# Designing a minibinder for a ribosome silencing factor

The target is a ribosome silencing factor from an unclassified Marinicella: MQKIKQLTEETTKAVHHIILESLEDAKAQEITVLDVSHLTSITDHMIICNGTSARHMHSMAKKVIDAIRESGFHIMTTEGFGSSDWLIVDCGDAVVHIMSKDSRGFYHLEGLWDIKLAAE

The starting binder has 73 residues: MKMNRKEKKVRLKNAKELFDKTSDKLIPLIEDAIKNIGDEEKFESLIEFIAFYTRLLKRFAKEIKKLEKELKQ

Folding the sequences together gives this model.
């Protein structure tokens, strides 16, 4: 019940922590969390992960959506649900990208946010 | 929370750089879609990626225009 635990609990109630727990429960692979709140106003966290098949990716997205709604947050948009390569769940403060391994390697979304290291 | 003028200039620089990086990713996607028009699954996948990158461009362009207006005042 120390100060460190209180800070951790404060951050675990944020929507991106709820998303991370649901992705882990859904067996998401290669989860990356980017805090972009100090770089741009469009969102606070970008979460990127892999699924192993279209069915797995849709199952992961459904679990994330359900977890967000059950926690009292709302979904702003969902995209790509007709795709086998890329699903997006946008809840405002966090954006979740569920991708196939091939599409993630091709797009390298993480690199977009390394603007302070663009030359390096 | 209100940004001061120096902070707005940093955010503007970031938004322009993000716009440029997003544009650099979009161009080869369009070229690949054209090359793969006969492969329906690959073409449709590329179109969805293009749509995502286009939405990012719009968001960054909006932020650039907003910050440029604020810095002119």

The target site spans a strand surface (Glu79, Trp86, Ile88, Asp90, Val95), a helical stretch (Phe106 to Trp113) and loops including Leu39 to Ile42. Every structure, gain, loss and tie described here is a computational estimate, not a measurement.

Each candidate is compared with the parent sequence, the best design so far, and replaces it only by improving on it. Residues belong to the binder unless marked as the target's.

## p.Leu18Ala, p.Phe49Met and p.Leu56Ala

The starting binder cannot be placed reliably on the target, so its contacts are unknown. Could you assess whether these swaps make a better or worse predicted binder?

Result: A worse one. It also lacks a reliable placement, leaving no contacts to explain why.

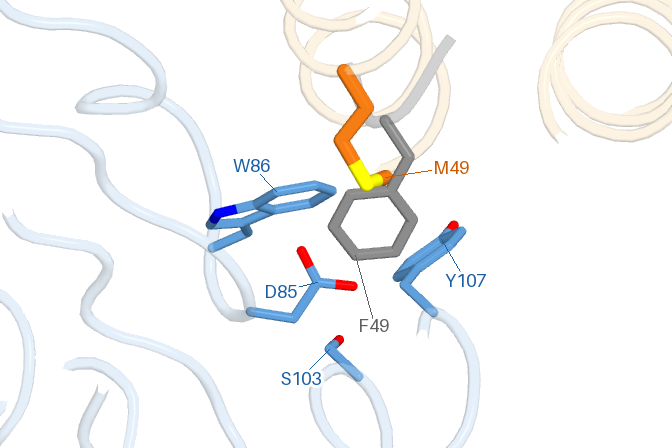
p.Phe49Met near target Trp86 and Tyr107, with the old side chain gray, the new one orange and target residues blue. In every panel, a dashed line is a polar contact in that particular model; only those that persist from model to model count as bonds in the text.

## p.Glu17Tyr and p.Leu46Met

Neither Glu17 nor Leu46 has a known partner. Should we expect these swaps to leave binding intact or change it?

Result: Change it, for the worse, in the prediction. The placement stays uncertain, as does the cause.

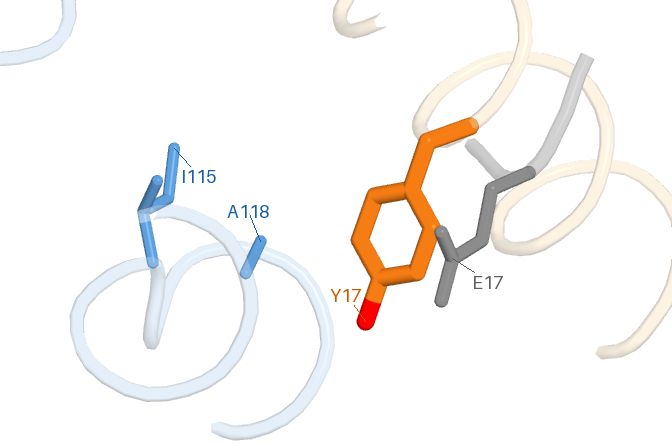
p.Glu17Tyr near target Ile115 and Ala118.

## p.Glu17Leu and p.Phe49Ile

Again, neither old residue has known contacts. Would this pair make predicted binding worse or better?

Result: Better, and this becomes the parent sequence. A credible complex appears, with Leu17 in helix 1 against target Ile115 and Ile49 in helix 2 against target Trp86. These hydrophobic pairings may anchor both helices, though neither is tested alone.

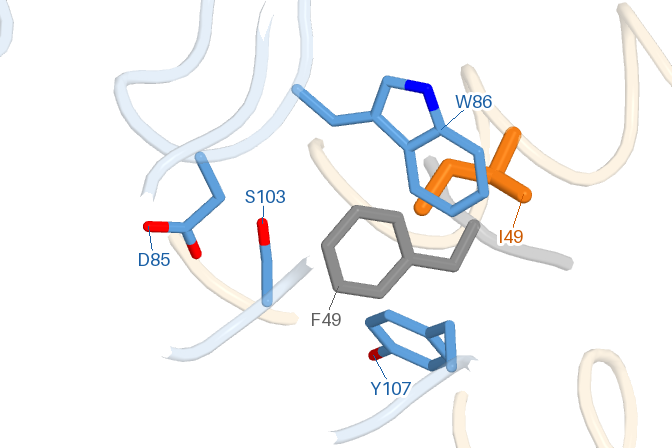
p.Phe49Ile near target Trp86 and Tyr107.

## p.Leu29Glu and p.Arg55Asp

Leu29 rests on target Tyr107; Arg55 touches target Thr77 and forms a salt bridge with target Glu79. How would you characterise the predicted effect?

Result: Strongly unfavourable, and the placement becomes unreliable. Probably Glu29 suits an aromatic neighbour poorly, Asp55 repels target Glu79, or both.

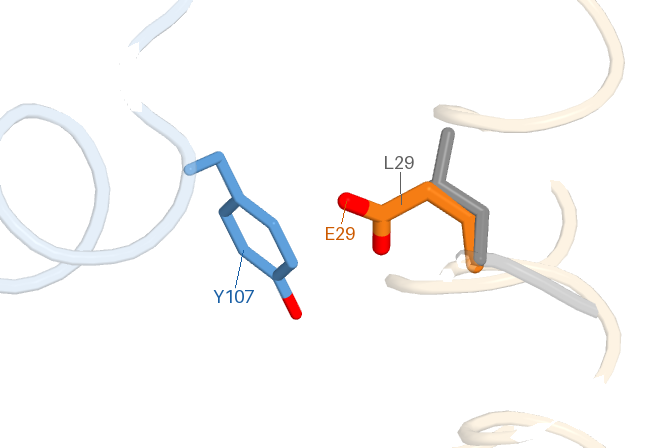
p.Leu29Glu beside target Tyr107, overlaid on the parent's pose.

## p.Arg11Met, p.Lys25Ile and p.Pro28Lys

In helix 1, Arg11 hydrogen-bonds to target Ser37 and Ser41 and touches target Thr40. Lys25 grazes target Tyr107, His108 and Leu112, while Pro28 has no steady partner. Is this candidate a better or worse predicted binder?

Result: A better one, and all three swaps stay. Met11 meets target Leu39 and Thr40, and Ile25 meets target Leu109 and Leu112. Lys28 lies against target Phe106 and Tyr107, hydrogen-bonding to the former's backbone. Together, the added nonpolar contacts seem to outweigh several lost polar ones.

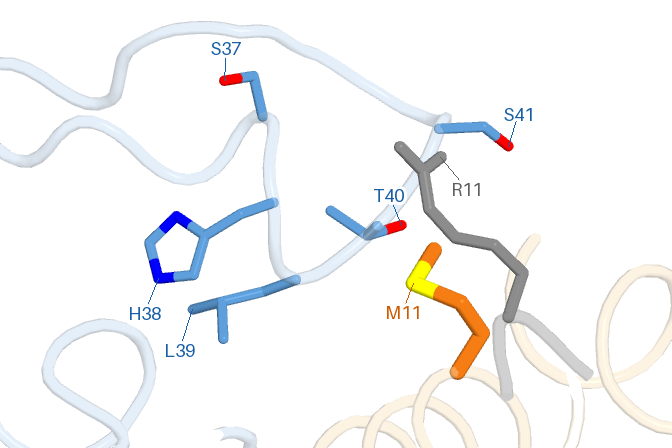
p.Arg11Met beside target Ser37 to Ser41.

## p.Leu29Ile

Leu29 now contacts target Trp86 and Tyr107. Should we expect its isomer to change binding?

Result: Yes, for the better in the prediction, giving a new parent sequence. Ile29 has the same partners, so contacts alone hardly explain it. Its shape may fit the rings better, and Glu63 gains a hydrogen bond to the backbone of target Ser41.

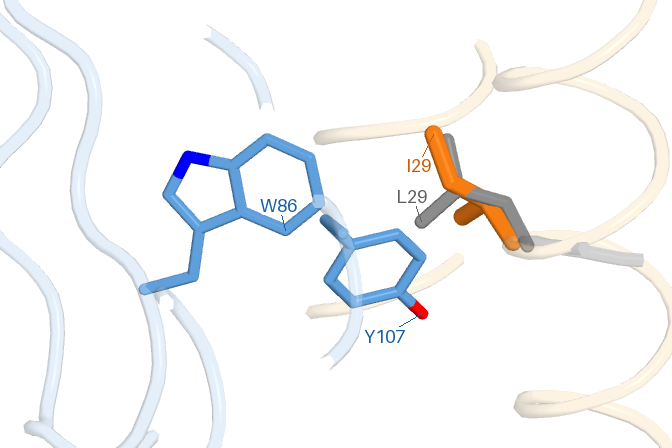
p.Leu29Ile beside target Trp86 and Tyr107.

## p.Leu17Val, p.Glu41Asn and p.Arg59Tyr

Leu17 touches target Ala118, and Glu41 target Gly82. Arg59 lies against target Ile42 and hydrogen-bonds to its backbone. Would these swaps make predicted binding worse or better?

Result: Neither, so the parent sequence stays. Val17 reaches target Ile115, Asn41 loosens its contact and Tyr59 loses the hydrogen bond. New bonds from Ser45 to the backbone of target Gly82 and Ser83 may compensate.

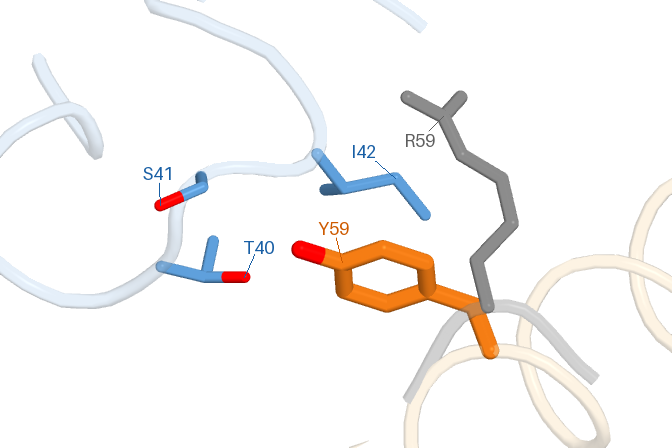
p.Arg59Tyr beside target Thr40, Ser41 and Ile42.

## p.Phe52Met

Phe52, in helix 2, covers target Glu79, Ile88, Asp90 and Val95. How would you characterise this swap's predicted effect?

Result: Strongly unfavourable. Met52 retains only target Glu79 and Ile88, and neighbouring contacts also go. A flexible chain apparently cannot cover these strands as a flat ring does.

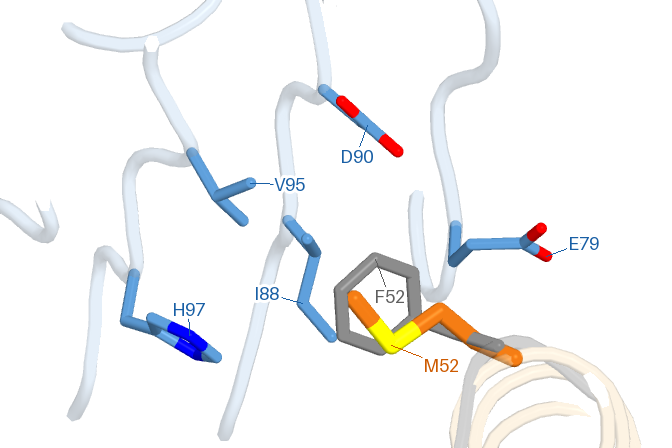
p.Phe52Met over target Glu79, Ile88, Asp90 and Val95.

## p.Ser45Gln, p.Ile49Glu and p.Arg59Asn

Ser45 touches target Ser83, Ile49 sits on target Glu79, Trp86 and Ile88, and Arg59 holds target Ile42. Does this trio make a better or worse predicted binder?

Result: A much worse one, with no dependable placement. Burying Glu49 beside another glutamate is a plausible cause, though the other swaps may contribute.

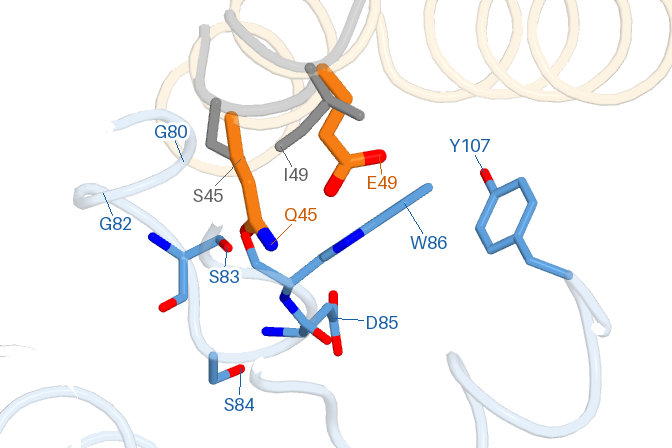
p.Ile49Glu and p.Ser45Gln near target Ser83 and Trp86, overlaid on the parent's pose.

## p.Ser45Asp, p.Leu46Lys and p.Glu63Ser

Ser45 touches target Ser83, Leu46 brushes target Tyr107, and Glu63 hydrogen-bonds to target Thr40 and Ser41. Should we expect binding to stay intact?

Result: No, it is predicted to weaken. Asp45 keeps its partner, and Lys46 gains a salt bridge to target Asp85 while Lys42 loses one. Ser63, probably too short, loses its hold on the loop.

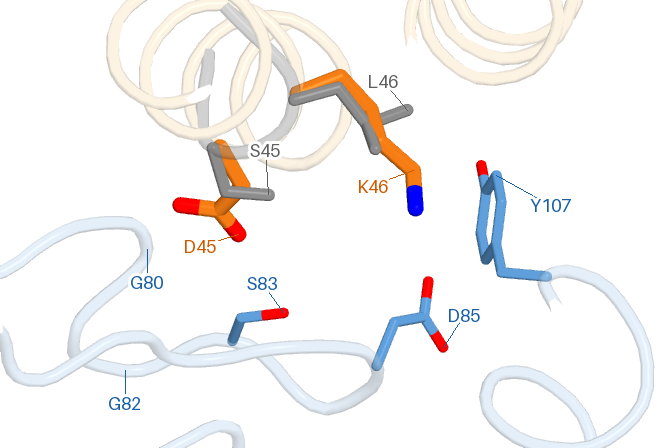
p.Ser45Asp and p.Leu46Lys near target Ser83, Asp85 and Tyr107.

## p.Leu17Phe and p.Asp32Pro

Leu17 touches target Ala118, and Asp32 hydrogen-bonds to target Tyr107. Would this pair make predicted binding worse or better?

Result: Worse. Phe17 reaches target Ile115, but Pro32 cannot make the hydrogen bond and may distort helix 1. Lys21 and Arg59 also lose bonds to the target's backbone.

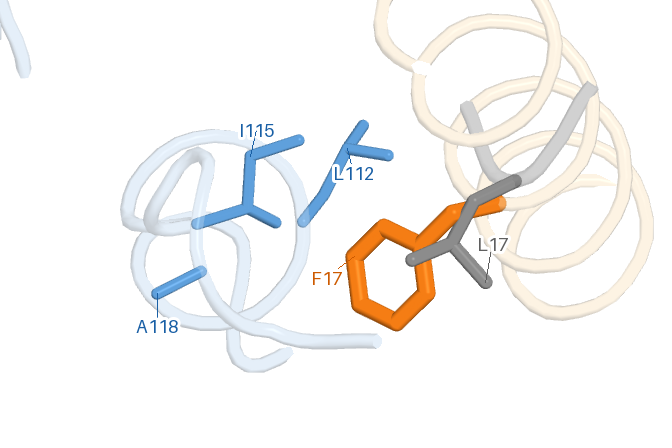
p.Leu17Phe near target Leu112, Ile115 and Ala118.

## p.Ile29Phe and p.Glu41Asn

Ile29 sits against target Trp86 and Tyr107, and Glu41 against target Gly82. How would you characterise the predicted effect?

Result: Strongly unfavourable. Phe29 keeps both partners, but Asn41 has none, and Leu18 loses target Leu112. Since Asn41 appeared in a neutral candidate, crowding by Phe29 is the likelier cause.

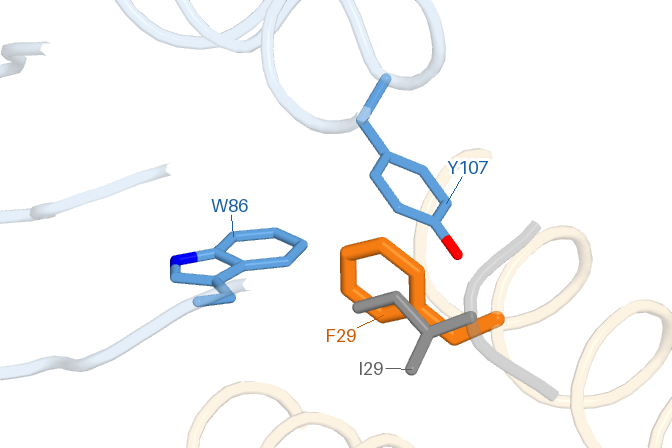
p.Ile29Phe beside target Trp86 and Tyr107.

## p.Leu18Phe, p.Phe52Ile and p.Arg59Ile

Leu18 nestles among target Thr40, Leu112 and Trp113, Phe52 covers the target's strands, and Arg59 holds target Ile42. Is this a better or worse predicted binder?

Result: A much worse one, which cannot be placed reliably. Losing the ring at 52 was already costly alone, and extra bulk at 18 may add to the damage.

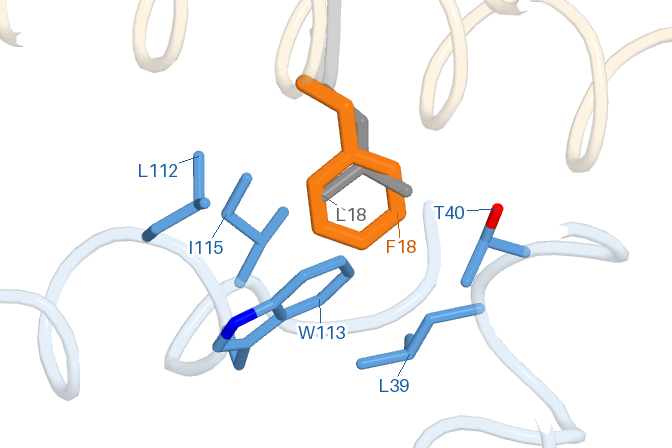
p.Leu18Phe among target Leu39, Thr40, Leu112, Trp113 and Ile115.

## p.Ile29Thr

Ile29 contacts target Trp86 and Tyr107. Should we expect threonine to leave binding intact?

Result: No, predicted binding declines. Thr29 only skims both rings. It branches like isoleucine, but being smaller and polar probably suits this spot less.

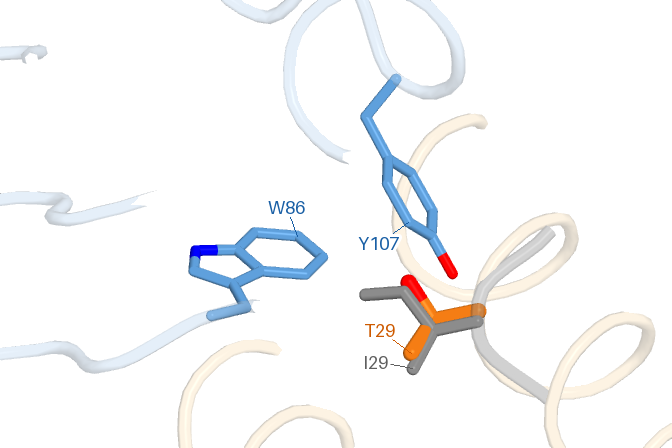
p.Ile29Thr beside target Trp86 and Tyr107.

## p.Ile49Thr and p.Arg59Gln

Ile49 spans target Glu79, Trp86 and Ile88, while Arg59 bonds to the backbone of target Ile42. Would these swaps make predicted binding worse or better?

Result: Far worse. Thr49 retains only target Trp86, and Gln59 keeps its contact without the hydrogen bond. The neutral Tyr59 candidate also lacked that bond, which points toward lost hydrophobic coverage at 49.

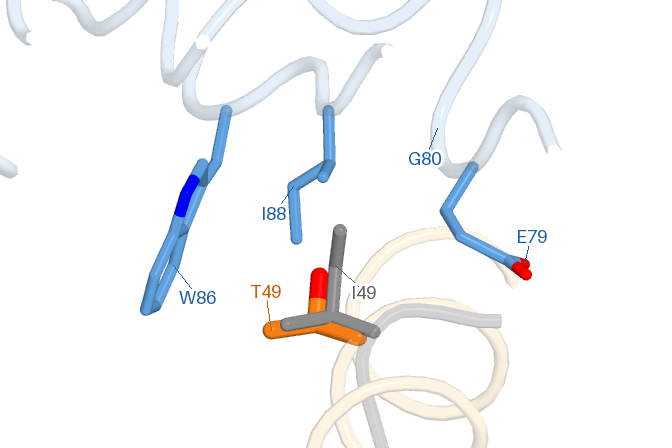
p.Ile49Thr near target Glu79, Trp86 and Ile88.

## p.Ile29Val and p.Glu48Gly

Ile29 contacts the two target rings. Glu48 hydrogen-bonds to the backbone of target Gly80 but lies against the like-charged target Glu79. How would you characterise the predicted effect?

Result: Favourable, and both swaps carry forward. Val29 keeps both rings, while Gly48 scarcely reaches target Glu79. Relief of repulsion may explain the gain, although neither swap is isolated.

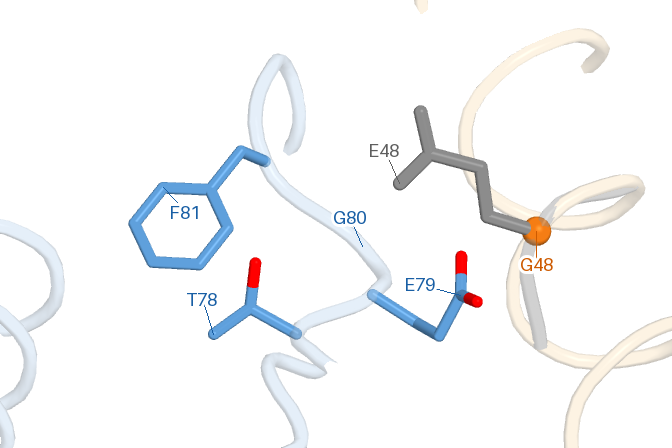
p.Glu48Gly beside target Glu79 and Gly80.

## p.Asn14Ser, p.Leu17Ile and p.Leu56Gln

Asn14 hydrogen-bonds to the backbone of target Leu39. It and Leu17 now touch target Ile115, while Leu56 grazes target Ile42. Is this candidate a better or worse predicted binder?

Result: A better one, which becomes the parent sequence. Ser14 keeps the bond and nestles against target Leu39 and Leu117, Ile17 keeps its partner, and Gln56 remains peripheral. Leu18 and Phe60 gain target Leu39 and Thr40 respectively, suggesting a closer fit to that loop.

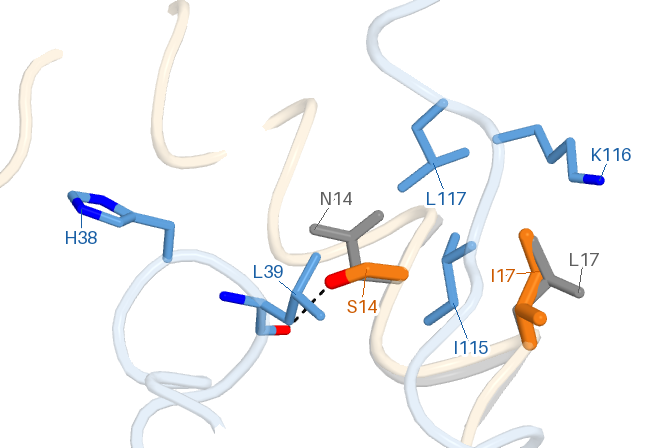
p.Asn14Ser and p.Leu17Ile near target Leu39, Ile115 and Leu117.

## p.Val10Ala, p.Leu18Tyr and p.Arg55Lys

Val10 brushes target Leu117, and Leu18 contacts target Leu39, Thr40, Leu112, Trp113 and Ile115. Arg55 bonds to target Thr77 and Glu79. Should we expect binding to change?

Result: Yes, for the worse in the prediction. Ala10 loses its partner and Lys55 loses both bonds. Tyr18, Met11 and Phe60 all lose target Thr40, perhaps because the larger ring pushes that loop away.

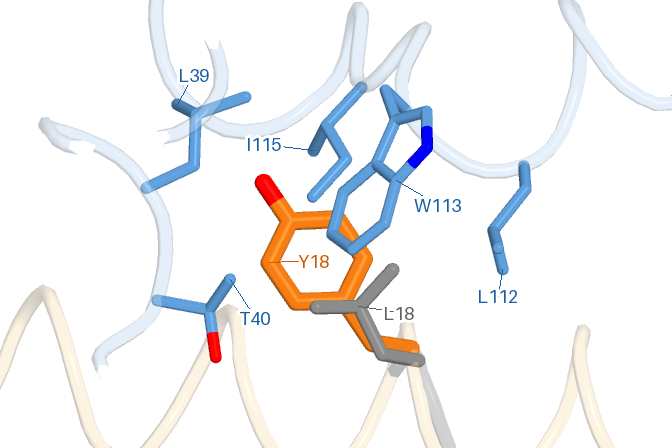
p.Leu18Tyr among target Leu39, Thr40, Leu112, Trp113 and Ile115.

## The final binder

The best design is the candidate that introduced Ser14, Ile17 and Gln56: MKMNRKEKKVMLKSAKILFDKTSDILIKVIEDAIKNIGDEEKFESLIGIIAFYTRQLKRFAKEIKKLEKELKQ

It also carries Met11, Ile25, Lys28, Val29, Gly48 and Ile49. It is predicted to bind far better than the start, with a confidently modelled interface.

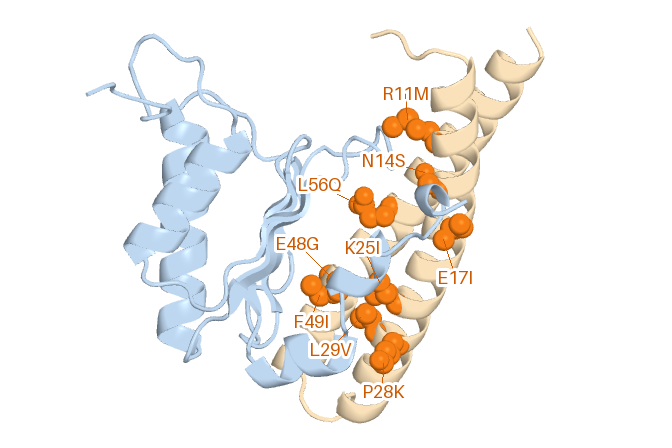
The final complex, with the target pale blue, the binder pale orange and side chains that differ from the start as orange spheres.

## What this target wants

In helix 1, the predictions favour aliphatic side chains: Leu18 in the hollow around target Leu112 and Trp113, flanked by Met11, Ile17 and Ile25, with isoleucine or valine at 29 against target Trp86 and Tyr107. In helix 2, they favour Ile49 and the Phe52 ring across the target's strands.

Around this core, the favoured designs use Ser14, Lys21 and Lys28 to bond with the target's backbone. They pair Asp32 with target Tyr107, Arg55 with target Glu79, and Glu63 with target Thr40 and Ser41.

The predictions discourage polar residues at 29 and 49, replacing Phe52, aromatic bulk at 17, 18 and 29, and acidic side chains facing target Glu79. The evidence is firmest at 29 and 52, where swaps are tested alone.